A minibinder against the beta subunit of a C-deglycosylation enzyme

The target was the beta subunit of a C-deglycosylation enzyme from the Terrabacteria group.

Target sequence: MFDAYIISDDGFRNVSKDGKVIGFEYKARLNYYRGIPLSMVDKYELKVNNEPIDRSKIKFSVGEDWFTLDEMETVTKVKWEFGETASVFVEQDGGLPQGAHDLSVEQVLRIAYFPFPLRATITKTLELVG

Starting binder sequence: SLEEQNWMLKEFIKNLKEMFDEAVEEAKKQGKAEVKRLLRMEIEILEDIEEDFKGELNEEVKSIIEDIKKEAREQLKELN

In silico complex, binder last:
Amino acid sequence: MFDAYIISDDGFRNVSKDGKVIGFEYKARLNYYRGIPLSMVDKYELKVNNEPIDRSKIKFSVGEDWFTLDEMETVTKVKWEFGETASVFVEQDGGLPQGAHDLSVEQVLRIAYFPFPLRATITKTLELVG
Amino acid sequence: SLEEQNWMLKEFIKNLKEMFDEAVEEAKKQGKAEVKRLLRMEIEILEDIEEDFKGELNEEVKSIIEDIKKEAREQLKELN
Repeated sequence: MFDAYIISDDGFRNVSKDGKVIGFEYKARLNYYRGIPLSMVDKYELKVNNEPIDRSKIKFSVGEDWFTLDEMETVTKVKWEFGETASVFVEQDGGLPQGAHDLSVEQVLRIAYFPFPLRATITKTLELVG
Repeated sequence: SLEEQNWMLKEFIKNLKEMFDEAVEEAKKQGKAEVKRLLRMEIEILEDIEEDFKGELNEEVKSIIEDIKKEAREQLKELN
């Protein structure tokens, strides 16, 4: 199922800064066969264990630069490529407990020459180890 | 890898077909012109995929694309 592709099986981890767990991260993939500028991501929503994550806590990167979801709306020069993983970082003191978590994502692309938005939704259970 | 790329294209194209089928069914309420427009767009997108991945598509993906294009062309013919 193509929707399952939008969450990578690898890269789910807690993130530490200065010895303190400041959040967690997973890897996302594009639901389109061409690369797109980040501004074409119309919606990105995350739930963890069926609890919505505040969009203000989400940071997104396909390279060296990190963007809030609001900042992405105007990012026309950075492209998310087919097959490339993006890093999705969630600010959350202490991250997530070790073990299995359900990640639910709704990812919507607005492609100008398509007659409808390209929507992908999935809930994937990933094991957090470290 | 080409194997992973072809798998992803196959799954994307199947999803695309489902989305177009839903759009075409809804468009029937609005008239033949909208149905024709959607069917032509489906064919054009599939032809774009064939050009973008020229020389990289396996036989399964090529066959799926041709089947969808054939179906769309037959539907267009019936609307004339």

Nothing was tested at the bench, and all structures and effects on binding described here are predictions.

The first variant was M8E/D48A. In helix 1 of the binder, M8 lay against target Y5 and F82, while D48 in helix 2 only grazed target Y33 and R34. The calculation favored the pair, which became the running best. E8 kept the packing and added a hydrogen bond to target Y5, and binder L9 and F12 picked up target F82 and N31, respectively. The new bond may have helped, although neither edit was tried alone.

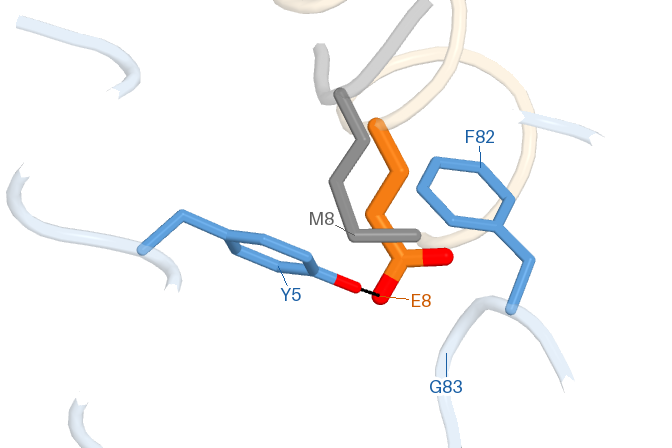
M8E beside target Y5, F82 and G83, with the old side chain in gray, the new one in orange and target residues in blue. In every panel, a dashed line is a polar contact in that particular model; only those that persist from model to model count as bonds in the text.

E8Y/L38T replaced that glutamate along with a helix 2 leucine that rested on target P115. This was computed to be unfavorable. Y8 reached target F2 and Y32 and bonded to the Y32 backbone, but the bond to target Y5 disappeared. T38 made no lasting contact, and binder M41 lost target F114. The ring's extra reach apparently did not repay these losses.

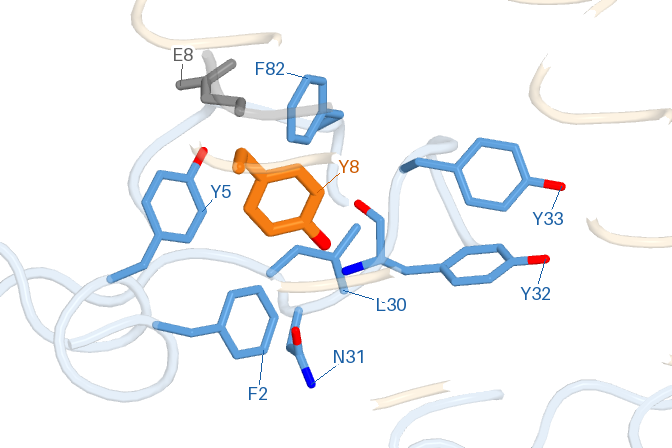
E8Y with target F2, Y5, Y32, Y33 and F82.

In M19Q/F20H/K28I/D52K, binder M19 had covered target F116 and L118, and F20 had covered target P115 and F116. K28 lay away from the interface, and D52 formed a salt bridge with target R34. The variant was strongly disfavored, and the model could not place it reliably. A more polar ring on a hydrophobic loop and a lysine facing an arginine were both plausible causes.

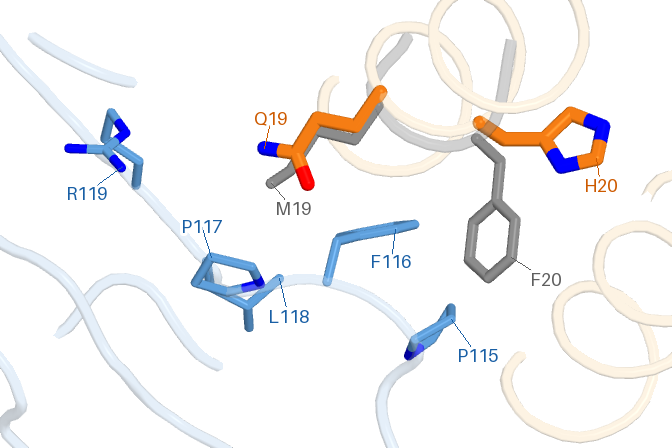
M19Q and F20H, overlaid on the earlier pose, near target P115, F116, L118 and R119.

E8Q/F12L/F20Y/D52Y changed the binder's partners for target Y5, the P115 loop and R34, together with F12, which sat among target F2, N31, Y32 and Y33. The calculation disfavored it. Q8 lacked the hydrogen bond, L12 no longer reached target F2, and Y52 traded the salt bridge for packing on target Y33. Y20 held its place and also touched target F114, so the cost more likely lay in the lost interactions.

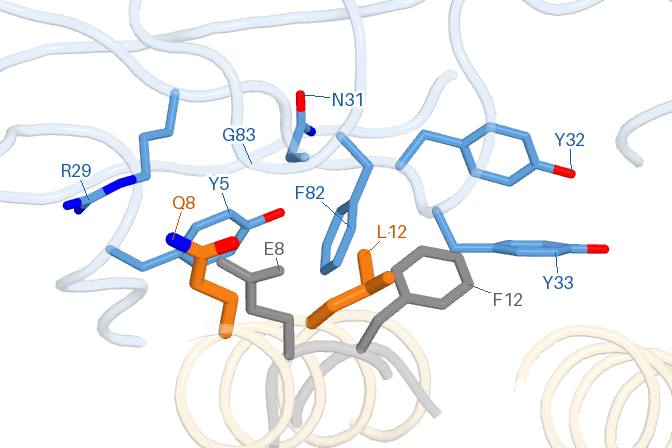
F12L and E8Q with target Y5, N31, Y32, Y33 and F82.

F12L/F20S/M41D altered both phenylalanines again, plus binder M41, which lay on target F114 and P115. It was computed to be highly unfavorable, with no dependable binding mode. Since L12 had allowed docking in the previous variant, suspicion fell on the tiny serine and charged aspartate, both poor covers for a nonpolar surface.

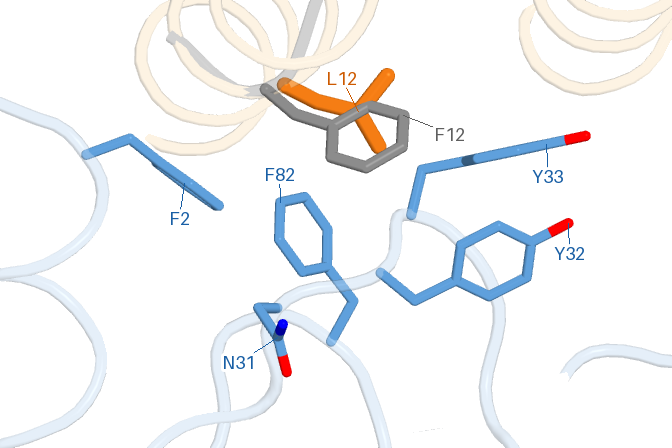
F12L, overlaid on the earlier pose, among target F2, N31, Y32, Y33 and F82.

With E8L/R37E, the edits fell on the binder's hydrogen-bond partner for target Y5 and on a helix 2 arginine that brushed target P115. The result was disfavored. L8 still packed on target Y5 and F82 but could not form the bond, E37 had no stable contact, and binder W7 came off target Y5. A looser hold on that tyrosine was a likely reason.

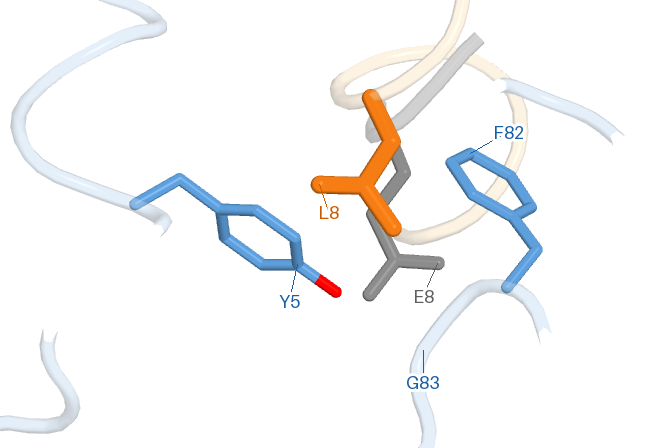
E8L beside target Y5, F82 and G83.

F20H/D52K/Q75Y revisited the binder residues facing target P115, F116 and R34, and added an edit in helix 3, where Q75 had no regular target contact. The calculation strongly disfavored it and left its position uncertain. The recurrence of F20H and D52K pointed to one or both as the cause, without separating them.

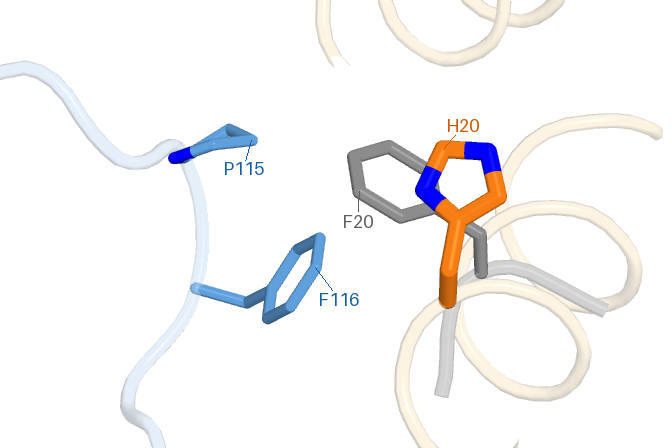
F20H near target P115 and F116.

In E11K/A23I, both in helix 1, E11 had leaned on target F2 and A23 on target F116. This pair was computed to be very unfavorable, and no convincing complex emerged. A branched isoleucine may have crowded a close fit against target F116, though the charge reversal could also have been responsible.

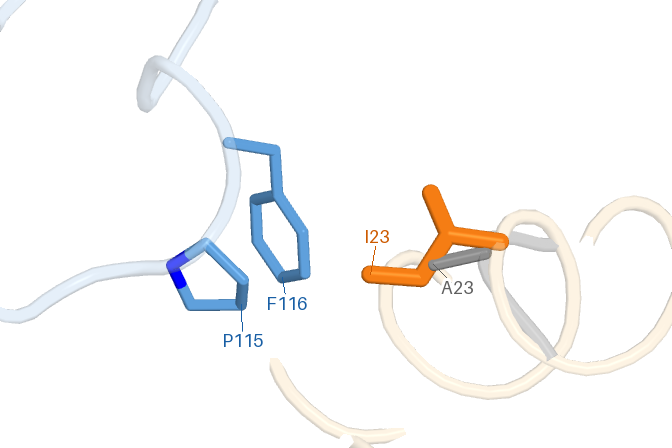
A23I, overlaid on the earlier pose, near target P115 and F116.

F20L/I49W exchanged the binder ring on target P115 and F116 and the helix 2 isoleucine on target Y33. It was heavily disfavored and could not be docked with any certainty. Tryptophan may have been too bulky, or leucine an inadequate substitute for a flat ring. Among the replacements for F20, only tyrosine had appeared in a well-defined complex.

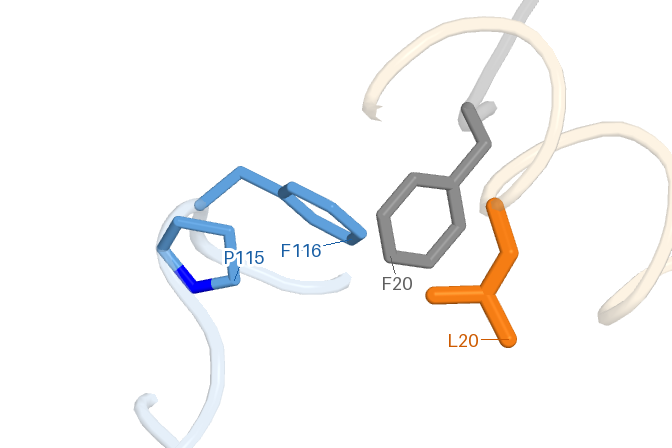
F20L near target P115 and F116.

E8M/M19Q/M41F/A48D restored the starting residues at binder positions 8 and 48, where E8 had bonded to target Y5 and A48 had hardly met the target. It also replaced M19, on target F116 and L118, and M41, on target F114 and P115. The combination was computed to be favorable and became the running best. M8 spanned target Y5, F82 and G83, Q19 bonded to the backbone of target R119, and F41 extended to target Y113. D48 packed on target Y33, and binder E4 gained a salt bridge with target R29. The backbone bond and broader aromatic packing probably contributed. Evidently the E8 hydrogen bond was dispensable, and Q19 was compatible with docking.

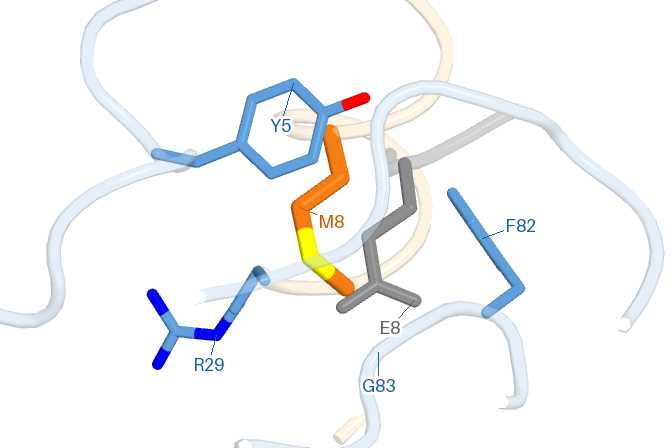
E8M with target Y5, R29, F82 and G83.

Q5H/W7K/M8L/F41M came next. Binder Q5 had skimmed target F82, W7 had lain on target A4 and Y5, and M8 and F41 held the contacts just described. The calculation disfavored this variant by a wide margin. H5 packed on target F82, but K7 left the surface, L8 exchanged target G83 for F2, and M41 touched only target P115. The binder's E4 salt bridge also vanished. Removing large rings from both ends of the interface was the likeliest cost.

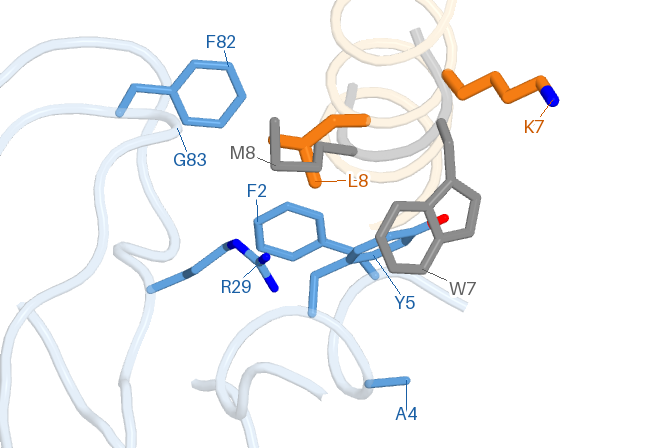
M8L and W7K with target F2, A4, Y5, F82 and G83.

In L9F/N15H/F53W, binder L9 had packed on target F82, N15 had been just within reach of target M1 and R119, and F53 had lain on target Y33 and F82. The edits were computed to be strongly unfavorable. Yet F9 kept its contact, H15 bonded to target D3 and the R119 backbone, and W53 bonded to the target Y33 backbone. The contacts did not explain so large a penalty, although binder E4 lost its salt bridge and Q19 its packing on target R119.

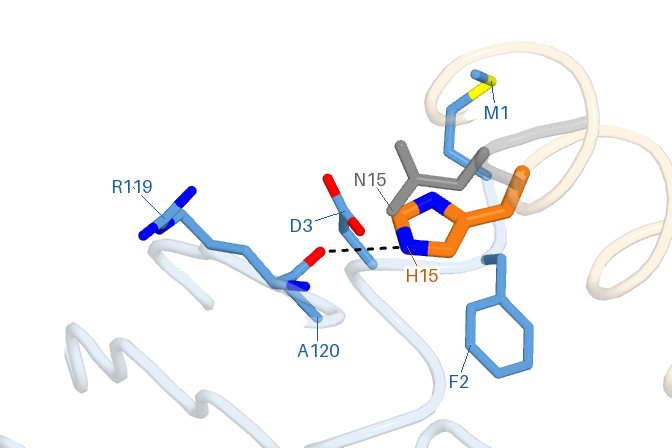
N15H with target M1, F2, D3, R119 and A120.

E11N/K14L/F53K changed binder E11, by then against target Y5, K14, which had no persistent contact, and F53 once more. This variant was favored and became the running best. N11 touched target F2 as well as Y5, and L14 also settled on target F2. K53 kept the packing on target Y33 and F82 while bonding to the Y33 backbone, and binder D48 gained a hydrogen bond to the same tyrosine. Better coverage of target F2 and Y33 was a plausible reason. The backbone bond alone was no guarantee, since W53 had made one too.

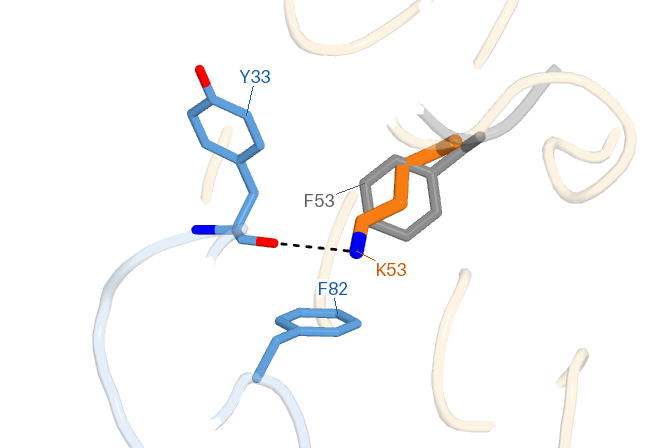
F53K beside target Y33 and F82.

N15L/E18M/L38F replaced binder N15, now packed on target F2 and bonded to the R119 backbone, E18, at the fringe of target M1 and F2, and L38, on target P115. The calculation was essentially neutral, and the running best stood. L15 gave up the bond and lay on target A120, M18 found no partner, and F38 added target F116. Gains and losses may have cancelled.

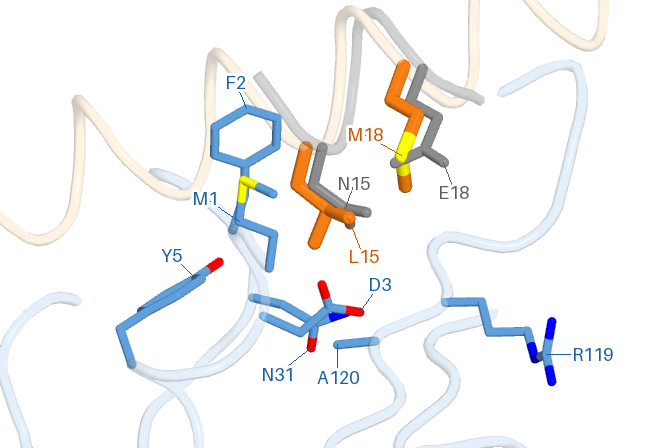
N15L and E18M with target M1, F2, R119 and A120.

For M8I/L9V/R37Q, binder M8 had covered target Y5, F82 and G83, L9 had shared target F82, and R37 had lightly touched target P115. The change was computed to be unfavorable. I8 lost target G83, V9 scarcely reached target F82, Q37 made no sustained contact, and the binder's E4 salt bridge was absent. The shorter, beta-branched residues probably filled this site less well, and they are also poorer helix formers.

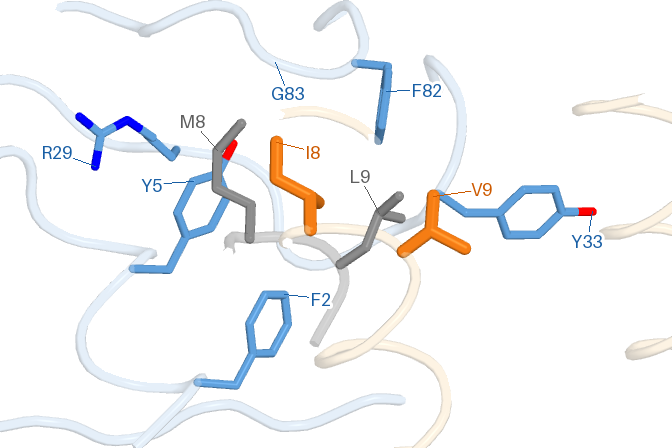
M8I and L9V with target Y5, R29, F82 and G83.

Q19I/I45H altered the binder glutamine that packed on target F116 and R119 and bonded to the R119 backbone, and the helix 2 isoleucine between target Y33 and F114. It was sharply disfavored. I19 retained only target F116. H45 added target Y32, but binder D48 lost its bonds to target Y33 and R34, and D52 its packing on target R34. The histidine may have disturbed this polar network, while isoleucine could not replace the glutamine's hydrogen bond.

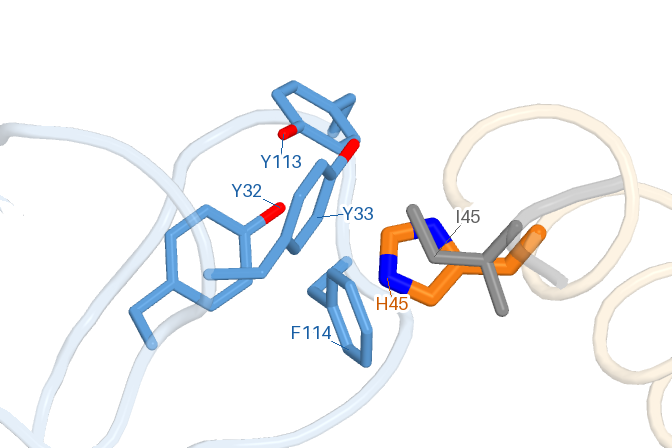
I45H among target Y32, Y33, Y113 and F114.

The best design overall was thus the one produced by E11N/K14L/F53K. It differed from the start by E11N/K14L/M19Q/M41F/F53K, was strongly favored over it by the calculation, and had a confidently predicted interface.

Final binder sequence: SLEEQNWMLKNFILNLKEQFDEAVEEAKKQGKAEVKRLLRFEIEILEDIEEDKKGELNEEVKSIIEDIKKEAREQLKELN

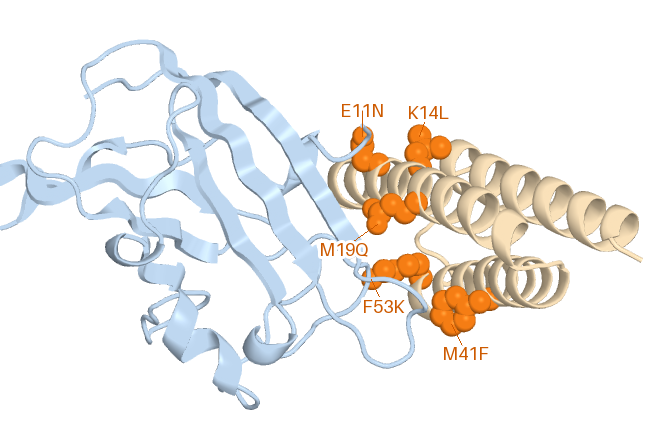
The final complex, with the target in pale blue, the binder in pale orange and side chains that differ from the start as orange spheres.

For this target, the predictions favor a binder whose first two helices cover the exposed aromatic residues and form polar bonds at their edges, though the edits came in groups and individual roles remain inferences. The target's Y113 to F116 loop is best met by rings at binder positions 20 and 41, supported by nonpolar L16, L38 and I45 and a small A23. Target Y5 and F82 suit binder W7, L9 and a long, unbranched residue at position 8. Binder F12 covers target N31 to Y33, and N11 and L14 cover target F2.

At the edges, the predictions favor the amides of binder N15 and Q19 against the target R119 backbone, although N15 appears replaceable. They also favor acids at binder positions 48 and 52 facing target R34, and E4 facing target R29, with I49 and a slender K53 beside target Y33. They argue against losing the rings at binder positions 7 and 20, placing charge on the hydrophobic loop, setting a lysine opposite target R34, or adding bulk at binder positions 23 and 49.